# Mutating a minibinder against a HipA domain-containing protein

The starting design is an 89-residue minibinder that lays four strands against a HipA domain-containing protein from Gammaproteobacteria.

Target: MSAPKNGGITPVPHCFMMQVGQVKALAVERFDRRYAADRSWIMRLPQEDFCQVLNVPSARKYESHGGPGITDIMKTLLGSATPEQDRYLFMKSQVLFWLLAATDGHAKNFSVFIEPEGRFRLTPFYDILSMYPAFGGRGLHPRDAKLAMGLTATKGKKYAIEQIFPRHFYQTAKAVGFEKVQMEMILNEMASSLDEVISAVRQQLPDTFPAQIADSILDGLSTRAQRLTR

Starting binder: EFEFDDDEPYDLFVIILAKNKKNGKVRFFFADLKGIKNKDELIEKIKKIVKKIKKEFDDDDDDYPYHIVVIDPKNHKPILQLKADDLDF

The two are predicted to dock like this:
């Protein structure tokens, strides 16, 4: 829902949108400096998605098809220019994908900027699409909705959005060496900010935006967020 | 200023990254090193990996300036950052 390319929906989780805006502003500013600092070359700010980073063909972008998962990405981000920030943002995005029923968060949905001196860091998130408008009626049943990357559970991985609870995020954090306190901060931040985010999104939507789509997403978000506290 | 502990060996994670100077193509390589006892052993194993990469994947050594980050996954932090050009092969 904060995917700029989708045009008609701009969901505004207060913390998610500000962090995406901050990362985009920083990327543009650093790109401009690289132009100025290297007068002999025009340097573009290159990006590599996580299938490219991990040398996995695009045909296997989904974890269920052998593509990268949360563990692979979190391990790689230990080597980023800002490992604590990038790992925090990536784990936060997984909570967001779950809250939004965003089922297409495969490895090509996440990228790194390649910076001078062999550094890299997580890009802003893109192409986040909620499935809530497709639920019900003759559409998809919510119990059939699955994340593209599974969370660590006691027996293998959990993909089904209706079977995911906070304990699975804690188990995933443990599996990837992400501090429990930081995972707790993410979950509490999401739980405490949600009503404010929903109100902000309703105020910022254009009058021409289909209300039925917006309501399905915002109501779904509100309902699923009740699990963050239970 | 990471120091190896005399009492136990380390299992380390290595990321090797280069961007081609001519065409901008990016390469990432990953290695898990087990039982590393000291910095000299770590450096020698990194040299071997870089030599293997250059033999298998490089048309020209100067086109890919390799950068290396060594991570202690138990502590979840980088412990060493190197340029292949600074190593004595």

Binder F28 and F30 rest on a hydrophobic patch formed by target V53, L54, I114 and F120. Binder L17 and H67 meet the target's turn around G118, while binder I71 and H76 touch target L78. Salt bridges join binder D32 to target K75 and binder K83 to target E117.

Every structure and outcome here is computed, with nothing measured in a lab. Each mutant is compared with the parent sequence, meaning the best design so far, and mutations always refer to the binder.

## 1. L17→R

Q: Is L17→R predicted to be favourable or unfavourable for binding?

A: Unfavourable, in the model. Leucine, on the first strand, packs against target G118. Arginine keeps that contact and adds hydrogen bonds to the backbone of target E115, G118 and R119. These may not repay the cost of partly burying a charge.

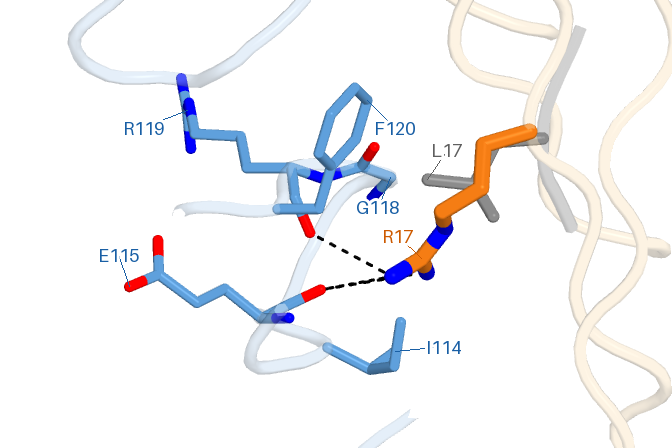
L17→R beside target E115, G118 and R119, with the old side chain gray, the new one orange and target residues blue. In every panel, a dashed line is a polar contact in that particular model; some don't hold up in repeat predictions, and the text doesn't count them.

## 2. L17→W

Q: Does L17→W rate as positive, negative or null for predicted affinity?

A: Strongly negative, most likely. The mutant has no reliable docked arrangement. Tryptophan may be too bulky for the space leucine fills beside target G118.

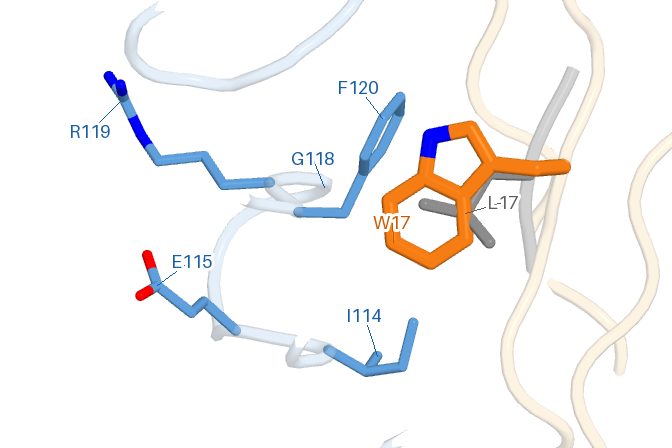
L17→W with target I114, G118 and F120.

## 3. F28→W

Q: Is F28→W bad news for modelled binding?

A: Yes, predicted binding suffers badly. Phenylalanine, on the second strand, sits among target V53, I114 and F120. With tryptophan the complex becomes uncertain, suggesting that the patch cannot accommodate a larger ring system.

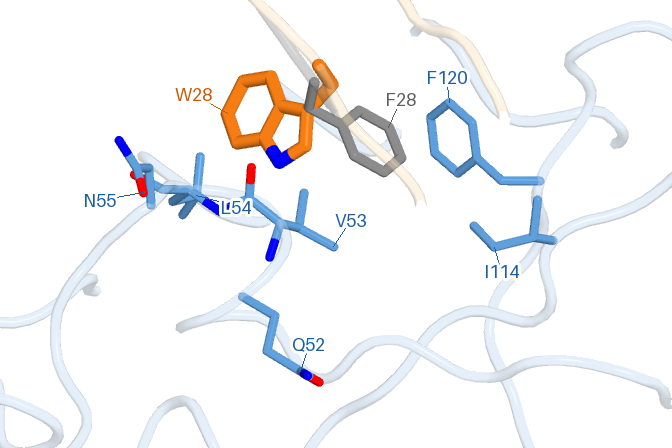
F28→W, laid onto the earlier design's pose, with target V53, I114 and F120.

## 4. F28→L

Q: Does F28→L sacrifice predicted binding strength?

A: Yes, a great deal of computed strength goes, and no dependable pose emerges. Leucine is still hydrophobic, but it probably cannot span target V53, I114 and F120 as the flat ring does.

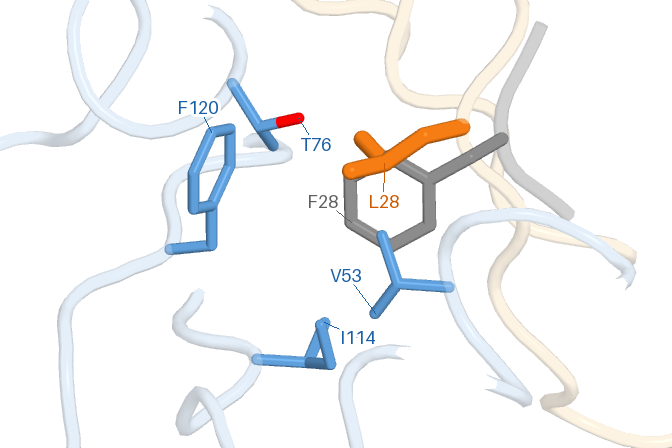
F28→L with target V53, T76, I114 and F120.

## 5. L17→A

Q: Could L17→A cost the binder some of its modelled grip?

A: Yes, the predicted grip loosens sharply, and the binder's placement becomes doubtful. A lone methyl group presumably leaves a gap where leucine reaches target G118.

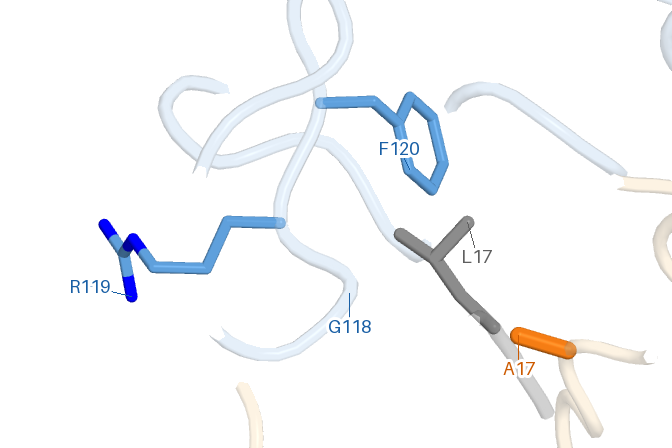
L17→A with target G118, R119 and F120.

## 6. V26→D

Q: Is V26→D expected to be favourable or unfavourable for binding?

A: Very unfavourable, by prediction. Valine, on the second strand, touches target E48 and I114, whereas the mutant yields no trustworthy complex. Aspartate would put a negative charge between another acid and a hydrophobic side chain, a plausible cause.

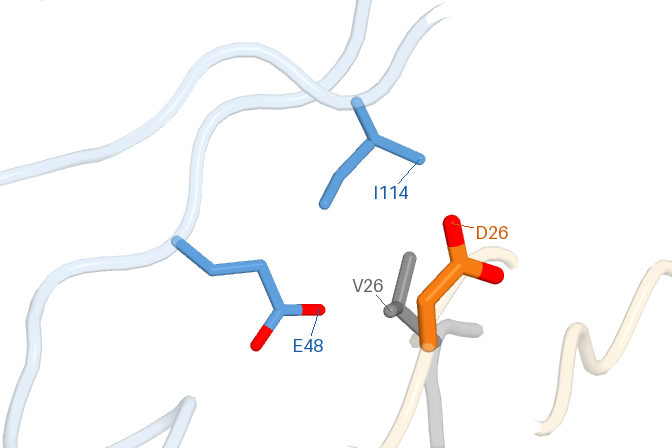
V26→D with target E48 and I114.

## 7. I71→F

Q: How does I71→F rate for computed affinity?

A: Strongly negative, most likely. Isoleucine, on the third strand, leans on target L78 at the end of a helix. With phenylalanine the docking is unresolved, perhaps because the longer, rigid side chain crowds that helix.

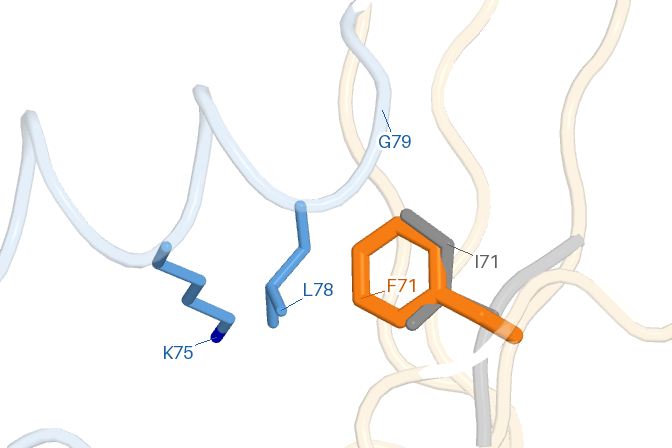
I71→F with target K75, L78 and G79.

## 8. H67→Y

Q: Is H67→Y bad news for predicted binding?

A: No, good news: modelled binding rises. Histidine, on the third strand, touches target E117 and G118 and hydrogen-bonds to the E117 backbone. Tyrosine gives up that bond and lies against target G118 and R119. Binder L17, Y66 and H76 gain contacts with target F120, G118 and V176 respectively, while binder V26 leaves target E48. The broader ring may cover the turn better. This mutant becomes the parent sequence.

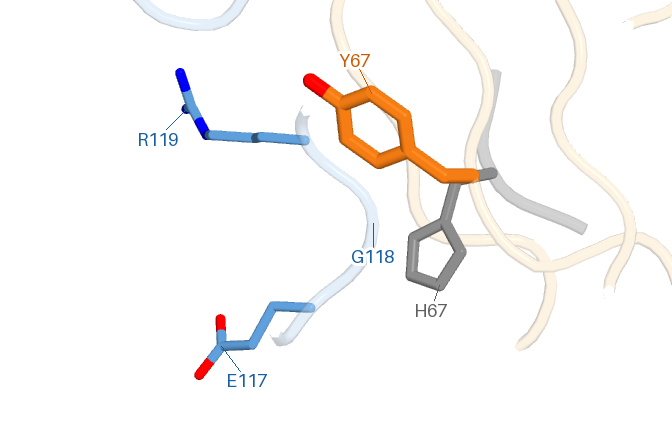
H67→Y with target E117, G118 and R119.

## 9. L17→Y

Q: Does L17→Y sacrifice modelled binding strength?

A: Yes, predicted strength falls. In the new parent sequence, leucine touches target F120. Tyrosine also reaches target I114 and G118, hydrogen-bonding to the latter's backbone. However, binder F28 trades target I114 for V112, and binder Y66 and Y67 lose contacts with the turn. The ring seems to displace its neighbours.

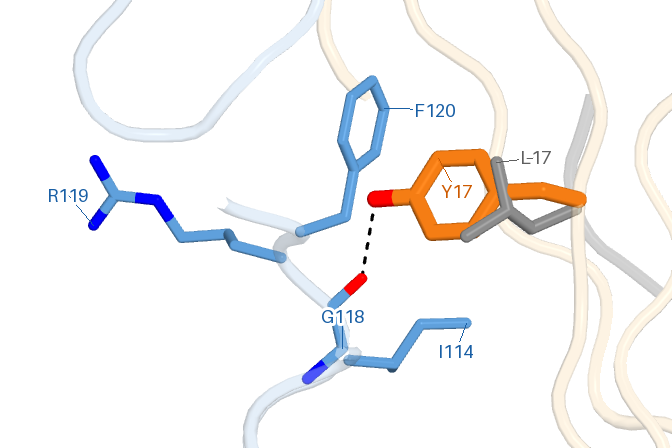
L17→Y with target I114, G118 and F120.

## 10. H76→L

Q: Could H76→L cost the binder some of its predicted grip?

A: Yes, the modelled grip loosens greatly. Histidine, on the fourth strand, touches target L78, V176 and G177 and hydrogen-bonds to the V176 backbone. Leucine retains only target L78. Its side chain cannot form hydrogen bonds, which probably costs the binder an anchor.

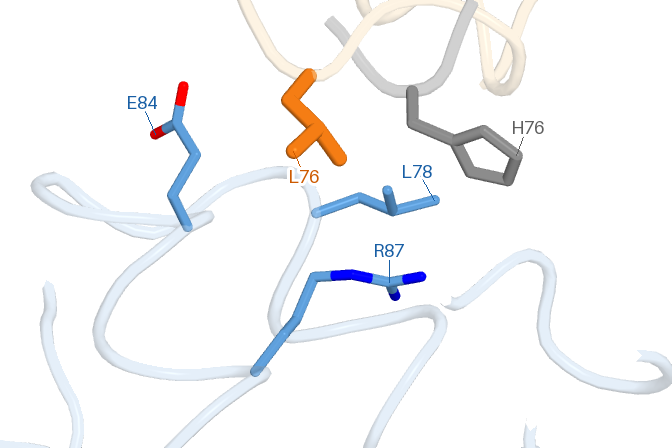
H76→L, with the old binder laid onto the new pose, beside target L78, E84 and R87.

## 11. L17→F

Q: Is L17→F favourable or unfavourable for computed binding?

A: Unfavourable, in the prediction. Phenylalanine adds target G118 and R119 to leucine's contact with F120, but binder Y66 and Y67 lose their respective contacts with those same two residues. As with tyrosine, gains elsewhere do not appear to offset the crowding.

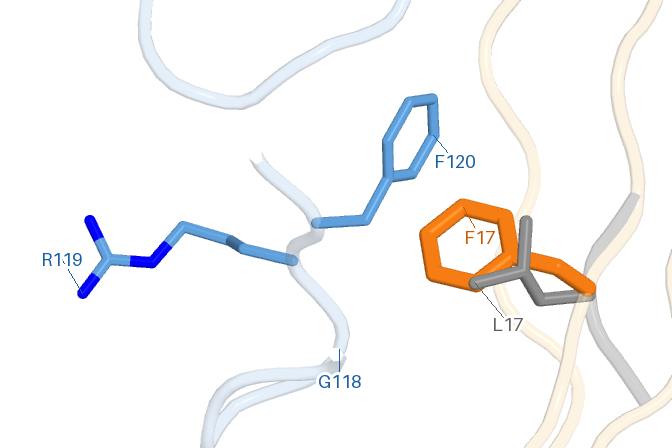
L17→F with target G118, R119 and F120.

## 12. F28→M

Q: Is F28→M positive, negative or null for expected affinity?

A: Strongly negative, most likely. Methionine keeps target V53 and F120, swaps I114 for T76, and forms a backbone-to-backbone hydrogen bond with V53. Binder A26's predecessors aside, nearby contacts shift too: binder R27 gains target N55, while binder F30 loses V53. Together with the tryptophan and leucine results, this suggests the patch needs phenylalanine's particular shape.

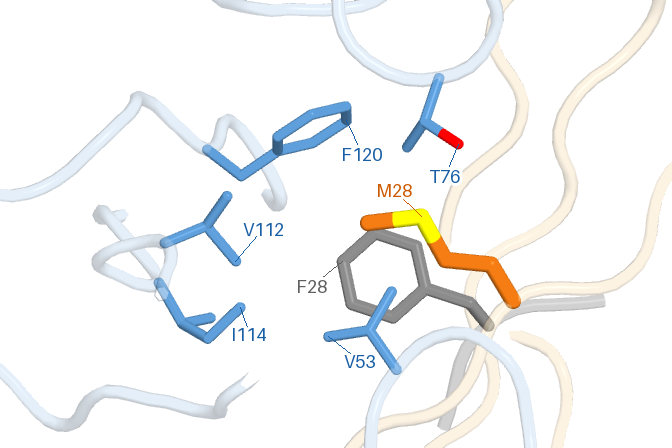
F28→M with target V53, T76, I114 and F120.

## 13. Y67→Q

Q: Is Y67→Q bad news for computed binding?

A: Yes, predicted binding suffers severely, and the model cannot place the binder with confidence. Glutamine is flexible and lacks the flat aromatic face that tyrosine sets against target G118 and R119, which may explain the drop.

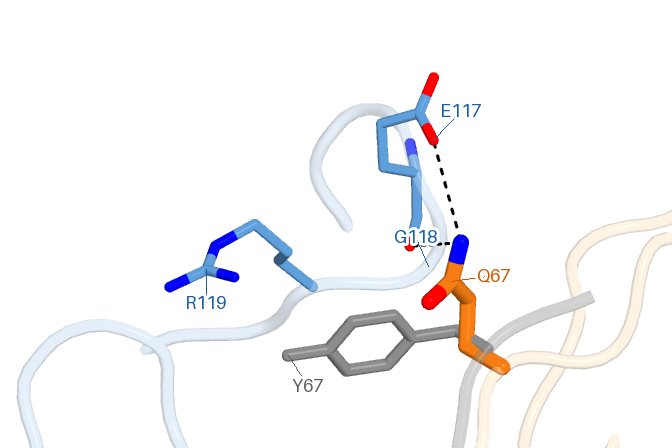
Y67→Q with target E117, G118 and R119.

## 14. K25→R

Q: Does K25→R sacrifice predicted binding strength?

A: No, modelled strength stays about the same. Lysine, on the second strand, only grazes target E48. Arginine forms a salt bridge with it and a hydrogen bond to target Q52, but competition from water may cancel the benefit. The parent sequence keeps lysine.

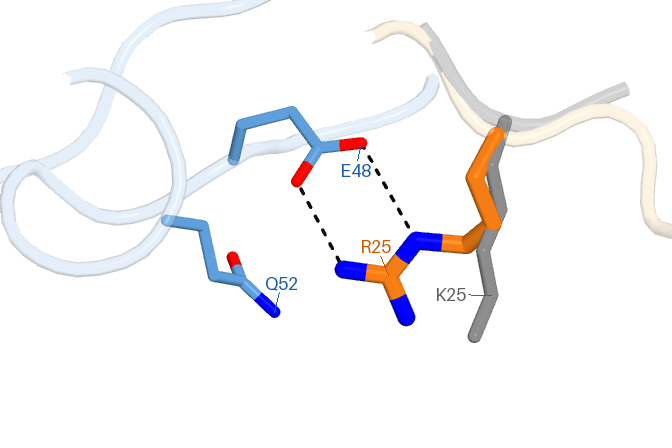
K25→R with target E48 and Q52.

## 15. Y67→W

Q: Could Y67→W cost the binder some of its computed grip?

A: Yes, the predicted grip loosens. Tryptophan keeps target G118 but touches E117 instead of R119. The loss is milder than with glutamine, suggesting that the turn favours an aromatic ring, ideally of tyrosine's size.

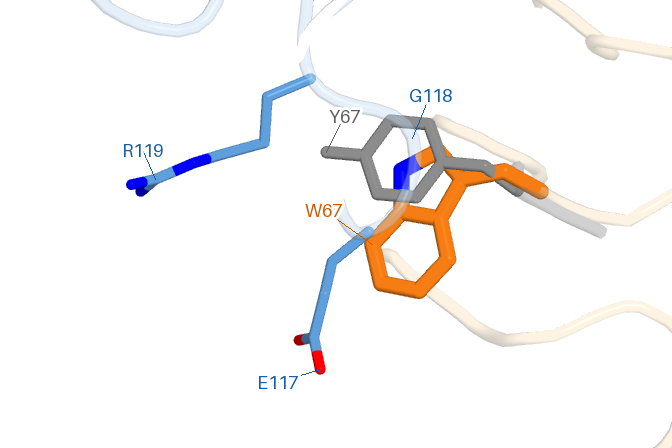
Y67→W with target E117, G118 and R119.

## 16. P78→Q

Q: Is P78→Q favourable or unfavourable for modelled binding?

A: Very favourable, by prediction. Proline, on the fourth strand, hardly reaches target L78. Glutamine hydrogen-bonds to the backbone of target L78 and S80 and rests against G79. Binder I15 gains target F120, and binder H76 shifts from target V176 to bond with the G177 backbone. The amide probably satisfies backbone groups left free at the helix end. The parent sequence now carries H67→Y/P78→Q.

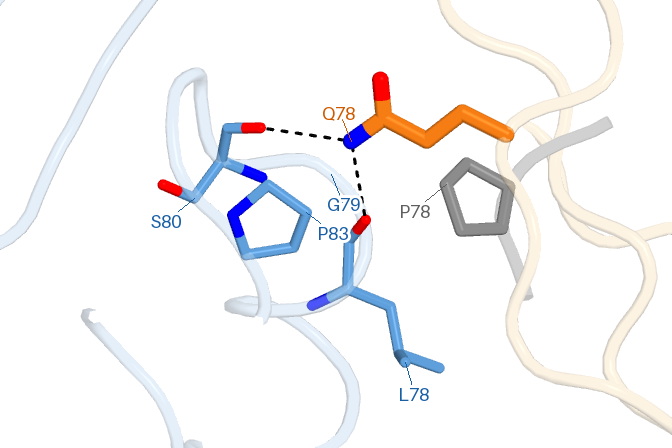
P78→Q with target L78, G79 and S80.

## 17. V26→A

Q: How does V26→A rate for predicted affinity?

A: Positive, most likely. Alanine keeps valine's contact with target I114, and its backbone hydrogen-bonds to target E48. Binder K19 gains target I114 and a bond to the E115 backbone, while binder K25 bonds to the backbone of target Q47. Binder Y67 loses target R119. A smaller, uncharged side chain may let this edge settle closer. The mutation joins the parent sequence.

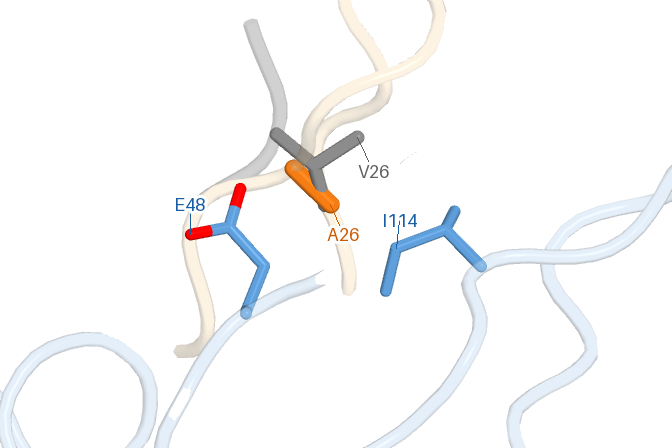
V26→A with target E48 and I114.

## 18. A26→Q

Q: Is A26→Q bad news for expected binding?

A: Yes, predicted binding suffers. Glutamine still touches target I114, but the backbone bond to E48 disappears, along with the contacts binder K19 and K25 had just gained. New packing elsewhere does not compensate. The extra length plausibly props this edge open, and alanine stays.

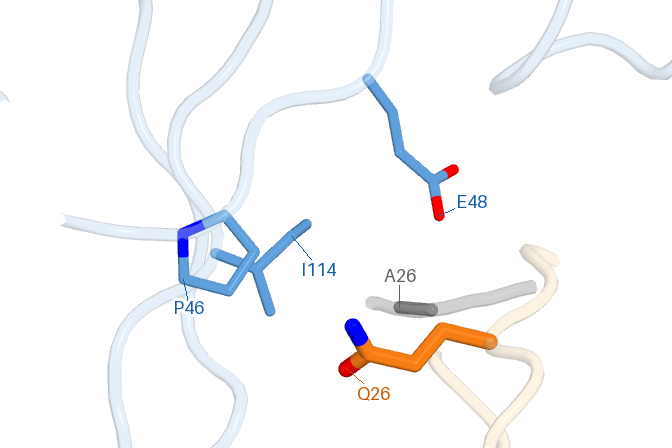
A26→Q with target P46, E48 and I114.

## What this target wants

The best design carries V26→A/H67→Y/P78→Q. It is predicted to bind far better than the starting design, with a confidently modelled interface.

Final binder: EFEFDDDEPYDLFVIILAKNKKNGKARFFFADLKGIKNKDELIEKIKKIVKKIKKEFDDDDDDYPYYIVVIDPKNHKQILQLKADDLDF

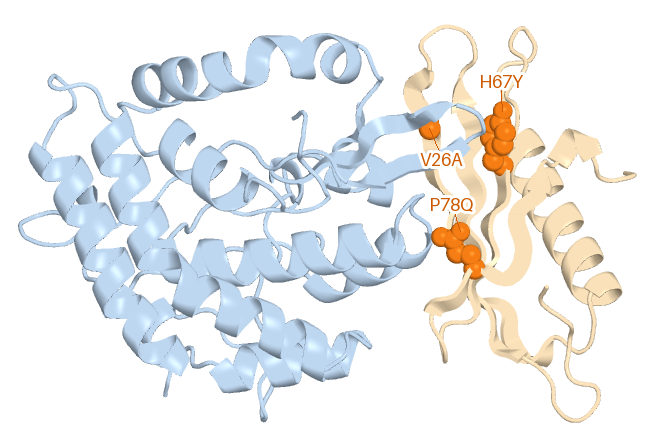
The whole final complex, with the target pale blue, the binder pale orange and side chains that differ from the start as orange spheres.

The predictions favour a closely fitted hydrophobic centre: phenylalanine at binder position 28 against target V53, I114 and F120, leucine at 17 beside target G118, and isoleucine at 71 on target L78. Binder F13, I15 and F30 and the salt bridges from D32 and K83 also contribute contacts, though no mutant tests them.

Around that centre, the predictions favour tyrosine at binder position 67 over the target's turn, and a small residue at 26. Histidine at 76 and glutamine at 78 supply hydrogen bonds to the target's backbone. Lysine and arginine fare alike at 25.

The changes to avoid are resizing binder positions 17, 28 or 71, putting an acid or a long side chain at 26, removing the ring at 67, and making 76 nonpolar. Extra contacts from one side chain offer little predicted benefit when its neighbours lose theirs.